# A nanobody against the strands, helices and loops of a FeoA domain

The surface covered by this nanobody had three parts: a stretch of β-sheet with exposed nonpolar side chains, a neighbouring helical patch of greasy and charged residues, and a proline-rich loop. It belonged to a FeoA domain protein from Bacillota.

Target sequence: MNLAQIEPGQSAIVKGFTENSKIRRRLQDLGLISGTKVRCISRPPLKDPTCYMIRRAVIAIRYSDAKEIIVKEL

Starting nanobody (VHH): QVQLVESGGGSVQPGGSLRLSCVVSGYTSSVELMGWFRQVPGKGLEWVSGIYIRSGSAYYADSVKGRFTISQDNAKNTVYLQMNSLKPEDTAMYYCAAFIFRDDEPYAPPYWGKGTQVTVSS

Predicted complex (target, then binder):
Amino acid sequence: MNLAQIEPGQSAIVKGFTENSKIRRRLQDLGLISGTKVRCISRPPLKDPTCYMIRRAVIAIRYSDAKEIIVKEL
Amino acid sequence: QVQLVESGGGSVQPGGSLRLSCVVSGYTSSVELMGWFRQVPGKGLEWVSGIYIRSGSAYYADSVKGRFTISQDNAKNTVYLQMNSLKPEDTAMYYCAAFIFRDDEPYAPPYWGKGTQVTVSS
């Protein structure tokens, strides 16, 4: 499943990225690496952008990028 | 560069109302999304409400839907949170946040205000 499928209040563990190395590097610099826990904290009508908690930081991620992040739901 | 100043917090009794304001200055034309978050000491940060600046579309956490209204006045670079039917559970420090996506970034960290305290008690 991907990060954009996680509902507010749910957490997931990052497993990897699809075949987009440019976005992968930028997100990995943020700390979105394999094994990182993320929590969905907002509920926008179109999931775009969605706010997540990552390592105690709030960030907004566009739907088009969040759908490229492979996760395992906790 | 982008600065946010919240105001309008205070103490009210249950059932009361408050209106929070968040004045945005600096690089305001690039703000895509604004929202309100709140935090009780010792607890995690909770999202309250958001608004897409260009469309004016508003959305809310389930816990405040029907009681709180987010709105904007773009001429004054201000976002408001009208809080009605306040409950003791709404007691928190309220923060305004603004999100700007740069062209080459897949994410937007928030610009935060300093917060304004809301206290709901008998």
């Amino acid at each position: 499943m991907n990060l954009a499928q996680i509902e507010p209040g749910q957490s997931a563990i990052v497993k990897g990225f699809t075949e987009n190395s440019k976005i992968r590097r930028r997100l990995q610099d943020l700390g979105l690496i394999s094994g990182t826990k993320v929590r969905c904290i907002s509920r926008p009508p179109l999931k775009d952008p969605t706010c997540y908690m990552i390592r105690r930081a709030v960030i907004a991620i566009r739907y088009s990028d969040a759908k490229e992040i492979i996760v395992k739901e906790l | 560069q982008v600065q946010l100043v919240e105001s309008g917090g205070g103490s009210v009794q249950p059932g009361g109302s408050l209106r929070l304001s968040c004045v945005v200055s600096g690089y305001t034309s690039s703000v895509e999304l604004m929202g309100w978050f709140r935090q009780v000491p010792g607890k995690g940060l909770e999202w309250v409400s958001g608004i897409y600046i260009r469309s004016g579309s508003a959305y809310y956490a389930d816990s405040v839907k029907g009681r709180f209204t987010i709105s904007q006045d773009n001429a004054k670079n201000t976002v408001y949170l009208q809080m009605n039917s306040l409950k003791p559970e709404d007691t928190a420090m309220y923060y305004c946040a603004a999100f700007i996506f740069r062209d080459d970034e897949p994410y937007a960290p928030p610009y935060w205000g300093k917060g304004t305290q809301v206290t709901v008690s008998s």

Every structure and binding outcome described here was predicted by computation, and none was measured. Residues are numbered sequentially along each chain, without an antibody numbering scheme. Each round mutated the working design, the best nanobody so far, and was judged against it.

## CDR3 and its neighbours

Round 1 introduced Pro106Ile in CDR3 and gave a poorer predicted binder. The proline had rested against target Ile23, Arg26, Leu27 and Asp65. Isoleucine is also nonpolar, but its branched shape may have fitted badly; the variant could not be placed reliably on the target.

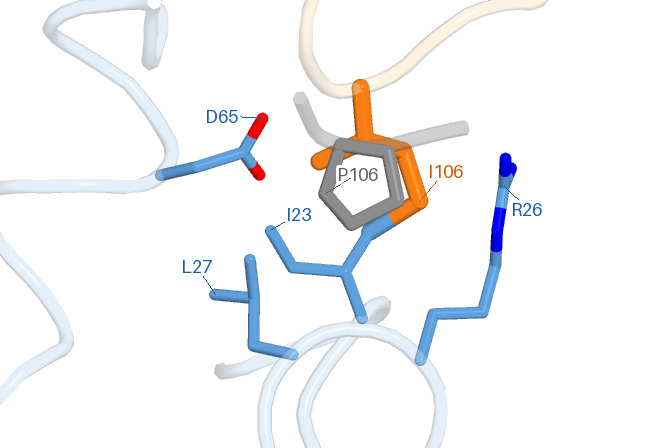
Pro106Ile beside target Ile23, Arg26, Leu27 and Asp65, with the old side chain gray, the new one orange and target residues blue. Only one of the repeated predictions is pictured each time, with dashes for its possible hydrogen bonds; a bond that most other predictions lack is treated as absent in the text.

In round 2, Tyr52Trp, Pro106Lys and Ala108Gln together were strongly disfavored by the calculation. Tyr52, in CDR2, had lain against target Asp48 and Pro49 and hydrogen-bonded to the Asp48 backbone, while Ala108 had paired its backbone with target Ala60. All the replacements were larger, but no dependable complex emerged to show which one mattered.

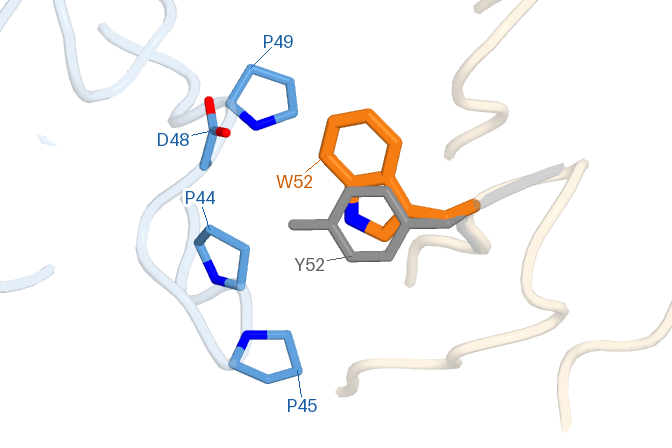
Tyr52Trp, laid onto the earlier design's pose, near target Pro44, Pro45, Asp48 and Pro49.

Phe101Glu, in round 3, was predicted to impair binding severely. This CDR3 ring had sat against target Pro49, Ala60, Ile61 and Arg62. The variant's pose was uncertain, but any attraction between glutamate and that arginine probably could not repay the lost nonpolar contact.

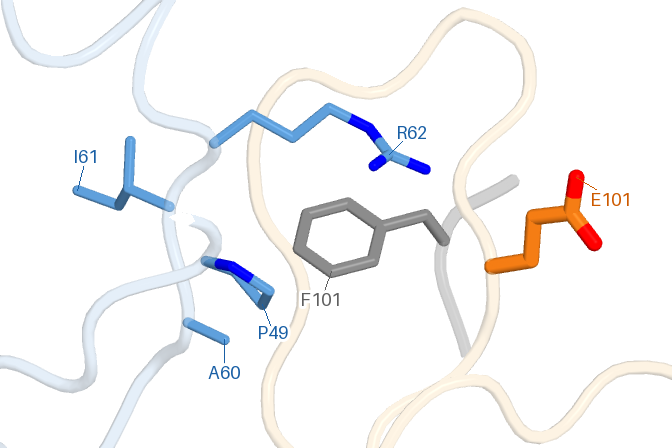
Phe101Glu, superimposed on the earlier design's pose, with target Pro49, Ala60, Ile61 and Arg62.

Round 4 tried Pro106Gly, which was predicted to be beneficial. The proline's packing disappeared, and the glycine formed a main-chain hydrogen bond with the backbone of target Arg62. Binder Tyr107 also gained contact with target Ile23 and Arg26. Removing the ring plausibly let the loop settle and made room for its neighbour. Gly106 entered the working design.

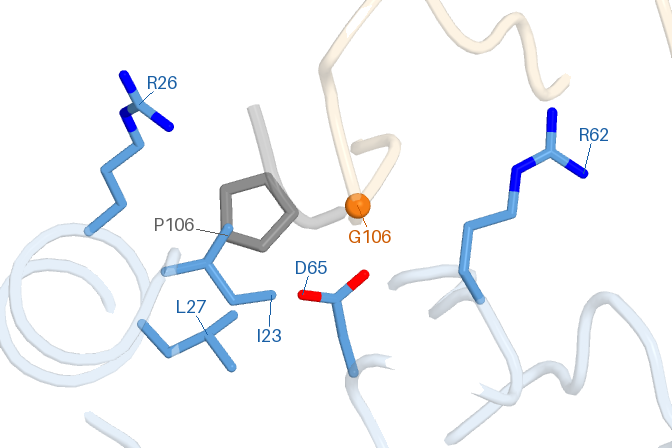
Pro106Gly among target Ile23, Arg26, Leu27, Arg62 and Asp65.

Ala108Tyr made a much poorer predicted binder in round 5. The tyrosine kept the backbone bond to target Ala60, packed against Pro49, Ala60 and Arg62, and hydrogen-bonded to that arginine. However, binder Glu32 lost its salt bridge to Arg62, and binder Phe101 lost contact with it too. The new ring seemed to compete for space that was already well used.

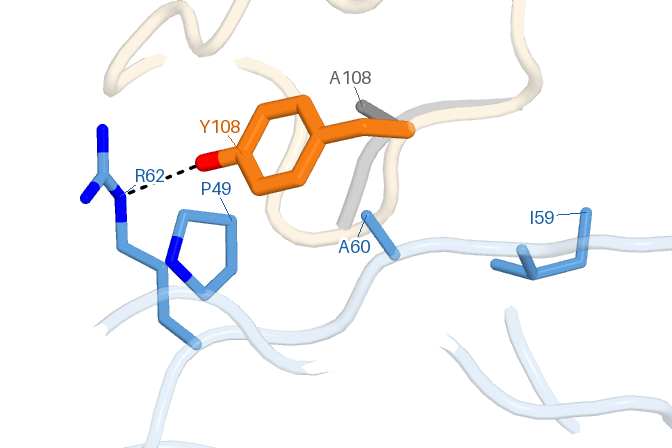
Ala108Tyr with target Pro49, Ile59, Ala60 and Arg62.

The calculation strongly disfavored Phe101Tyr in round 6. The ring still met target Pro49, Ala60 and Arg62, though binder Tyr107 slipped off target Ile23. Such small shifts hardly explained the size of the effect. Together with the glutamate result, it suggested a site that tolerated polar groups poorly.

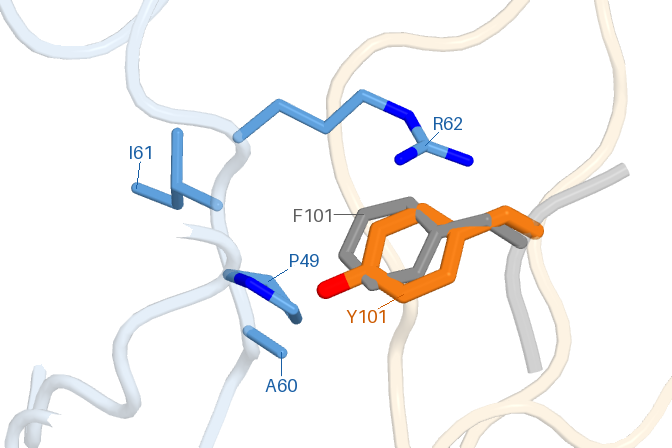
Phe101Tyr against target Pro49, Ala60, Ile61 and Arg62.

## The proline-rich loop and the sheet at Val58

Round 7 combined Tyr52Met, Ser57Tyr and Pro110Ile, and was predicted to be highly deleterious. In the working design, Tyr52 touched target Pro44 and Pro49 and hydrogen-bonded to the Pro49 backbone; methionine kept only Pro44. Tyr57 turned a glancing contact with target Pro45 into packing, and Ile110 took the proline's place on target Val58. Binder Tyr107 lost target Ile59. No single mutation could be blamed.

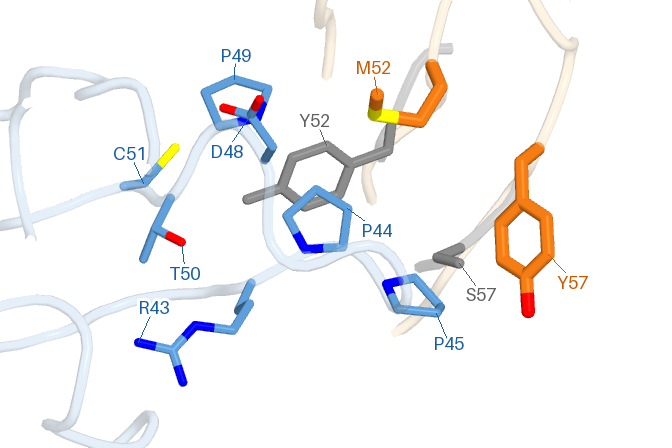
Tyr52Met and Ser57Tyr along target Arg43, Pro44, Pro45, Asp48, Pro49 and Cys51.

Pro110Lys alone, in round 8, yielded a far poorer predicted binder. It exchanged a rigid nonpolar ring on target Val58 for a flexible charged chain, likely a poor partner for valine. No trustworthy pose was available to check this.

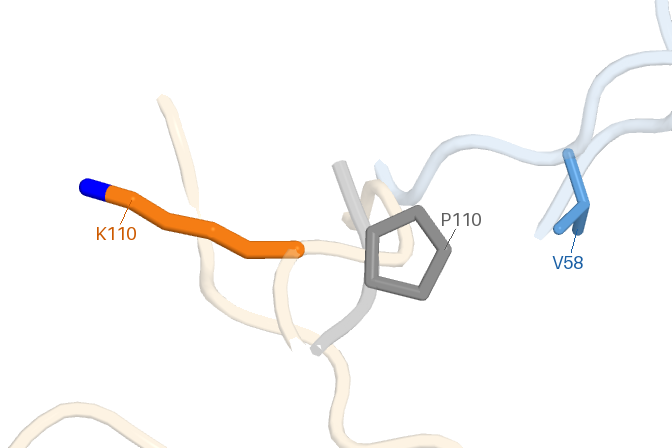
Pro110Lys, placed on the earlier design's pose, next to target Val58.

## The patch around Ile23 and Asp65

Gly106Lys was predicted to impair binding in round 9. Lysine preserved the backbone bond to target Arg62 and added contact with Ile23 and Asp65, though no salt bridge to the aspartate appeared. That bond alone was therefore unlikely to explain glycine's advantage.

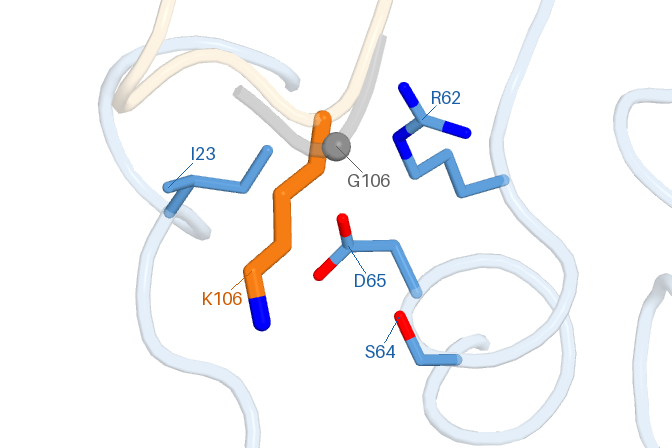
Gly106Lys near target Ile23, Arg62, Ser64 and Asp65.

Round 10 tested Gly106Tyr, which the calculation disfavored heavily. The backbone bond again survived, and the ring reached target Lys22, Ile23 and Asp65. Glycine had now outperformed proline, isoleucine, lysine and tyrosine, suggesting that clearance or backbone freedom mattered more here than added contact.

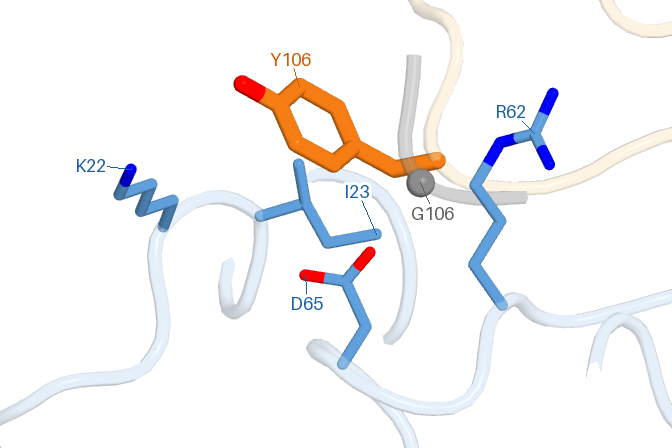
Gly106Tyr beside target Lys22, Ile23, Arg62 and Asp65.

## Around Arg62 and Pro49

Glu32Trp, Ser57Glu and Pro110Leu made up round 11 and were predicted to be strongly deleterious. They removed the CDR1 charge that had paired with target Arg62, put an acid where serine had grazed target Pro45, and replaced the proline on target Val58. The modelled complex was too uncertain to separate their effects.

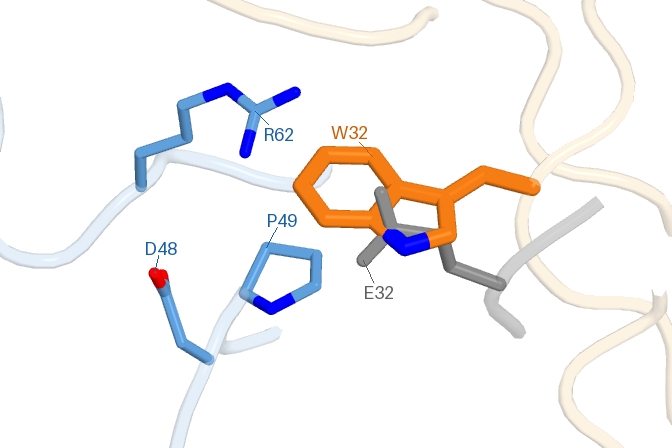
Glu32Trp with target Asp48, Pro49 and Arg62.

Round 12 brought Glu32Asp, Ser57Thr and Arg102Glu, and produced a better predicted binder. The shorter Asp32 gave up the salt bridge to target Arg62, Thr57 only brushed target Pro45 as serine had, and position 102 had no persistent target contact before or after. The contacts did not explain the gain, although a more negative binder might suit this arginine-rich surface. All three mutations were kept.

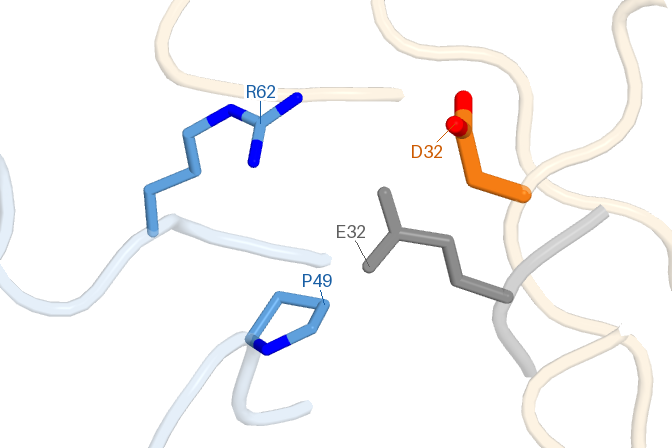
Glu32Asp near target Pro49 and Arg62.

## Across the sheet and the proline-rich loop

In round 13, Tyr59Phe, Phe99Met and Pro110Ile were predicted to impair binding greatly. Phe59 held target Pro44 and Pro45 but lost Arg43. Met99 held target Cys51 and Ala60 but lost Val58, while Ile110 touched both Val58 and Ile59. Binder Leu33 gained target Pro49, and binder Tyr107 traded target Ile59 for Ile61. In the framework, Phe37 left target Val58 and Leu45 left target Met53. Looser packing over the sheet may have been the combined cost.

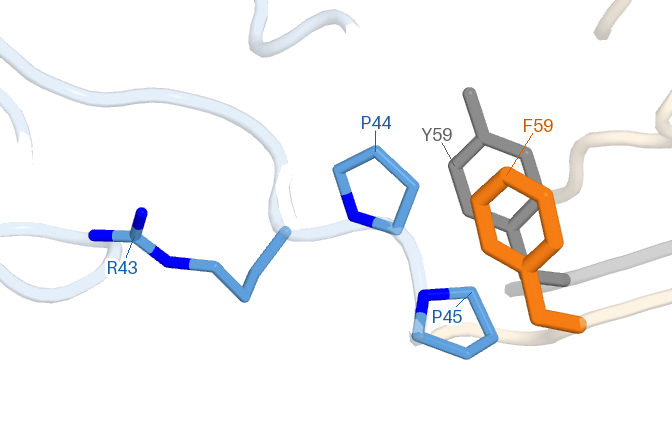
Tyr59Phe against target Arg43, Pro44 and Pro45.

Tyr52Leu was favored by the calculation in round 14. By then the tyrosine lay against target Pro45 and Asp48 and hydrogen-bonded to the Asp48 backbone, whereas leucine merely skimmed Asp48 and Pro49. The contacts offered no reason for the gain, but the tyrosine's hydrogen bond appeared dispensable. Leu52 was carried forward.

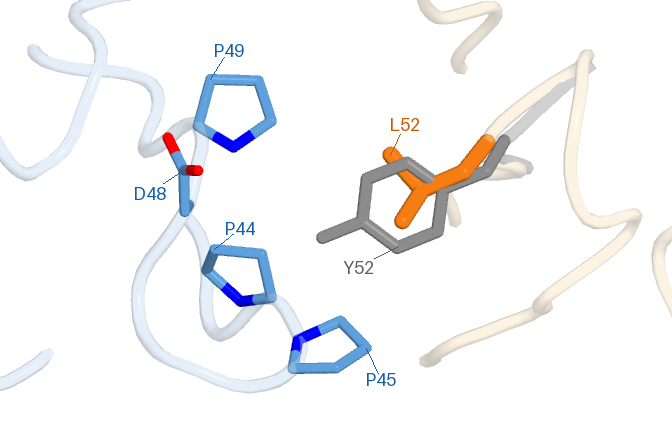
Tyr52Leu beside target Pro44, Pro45, Asp48 and Pro49.

Round 15 joined Leu33Phe, Leu52Phe and Phe101Tyr in a much poorer predicted binder. Both leucines had lightly touched target Pro49, which Phe101 also covered, so three enlarged side chains may have crowded it. No reliable pose was found, and Phe101Tyr had already been costly on its own.

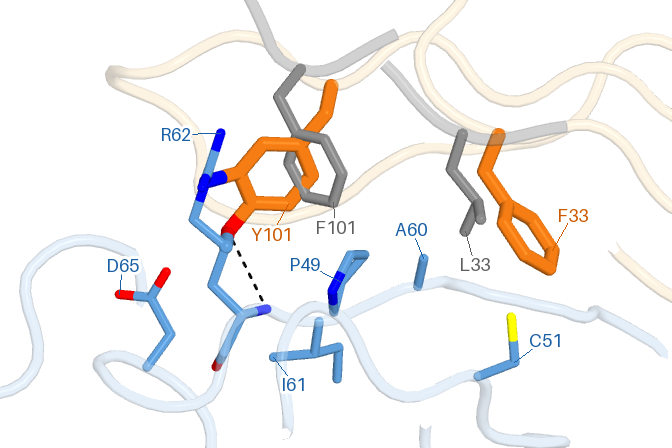
Phe101Tyr and Leu33Phe around target Pro49, Cys51, Ala60, Ile61, Arg62 and Asp65.

## Where helix meets sheet

Asp104Gly, Tyr107Phe and Pro109Thr were predicted to improve binding in round 16. Gly104 dropped the aspartate's faint contact with target Ile23 and Arg26. Phe107 retained the tyrosine's packing on target Ile23, Arg26, Leu27, Leu30 and Ile59, and added Ile61. Thr109 grazed target Val58 and Ile59 as proline had, plus Leu30. A ring without a hydroxyl plausibly suited this greasy pocket, though no variant isolated that change. The working design took all three.

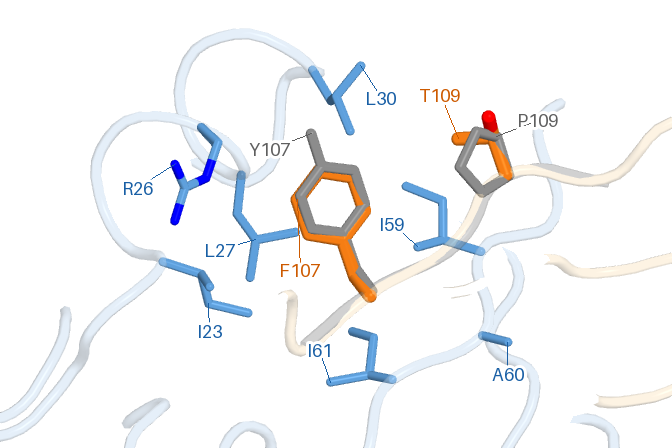
Tyr107Phe and Pro109Thr with target Ile23, Arg26, Leu27, Leu30, Ile59, Ala60 and Ile61.

Pro110Ser, in round 17, was predicted to be deleterious. Serine exchanged packing on target Val58 for a hydrogen bond to its backbone, and binder Thr109 settled onto target Leu30. Every variant that replaced Pro110 had fared worse, even those with nonpolar substitutes, though these came with other mutations. Proline's rigidity may have mattered alongside its packing.

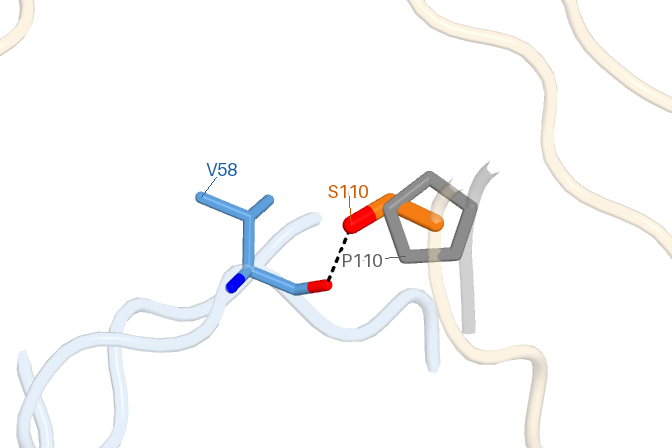
Pro110Ser next to target Val58.

## What this surface asks of a binder

The best design came from round 16 and was a far better predicted binder than the start, with a confidently modelled interface. It carried Glu32Asp, Tyr52Leu, Ser57Thr, Arg102Glu, Asp104Gly, Pro106Gly, Tyr107Phe and Pro109Thr.

Final nanobody: QVQLVESGGGSVQPGGSLRLSCVVSGYTSSVDLMGWFRQVPGKGLEWVSGILIRSGTAYYADSVKGRFTISQDNAKNTVYLQMNSLKPEDTAMYYCAAFIFEDGEGFATPYWGKGTQVTVSS

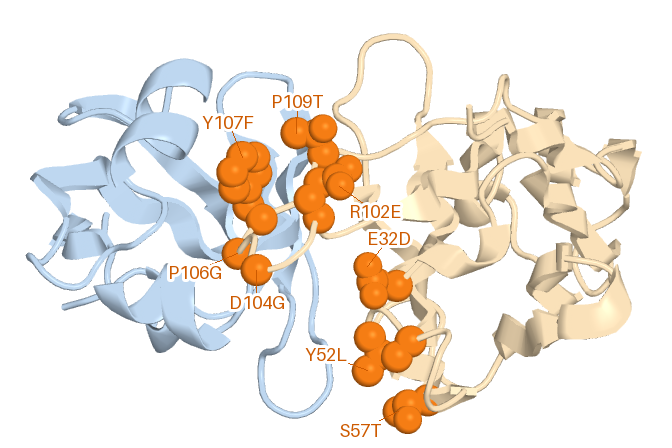
The whole final complex, with the target pale blue, the binder pale orange and side chains that differ from the start as orange spheres.

The predictions favored nonpolar cover for the sheet. Binder Phe37, Phe99, Pro110 and Trp112 surrounded target Val58, and binder Leu45 met target Met53. Binder Trp47 and Tyr59 covered the target loop from Ile41 to Pro45, with leucine preferred to tyrosine at nearby position 52. The framework contacts were never tested by direct mutation.

In CDR3, the favored pattern was phenylalanine at 101 against target Pro49, Ala60 and Arg62, and phenylalanine at 107 between helix and sheet. Small residues, Gly106 and Ala108, bonded through their backbones to target Arg62 and Ala60, while binder Glu105 kept a salt bridge to target Arg26.

The calculations argued against polar groups at 101, any of the tested side chains at 106, bulk at 108 and replacing Pro110. They favored a close fit of CDR3 to the target, even when a larger side chain offered extra contacts.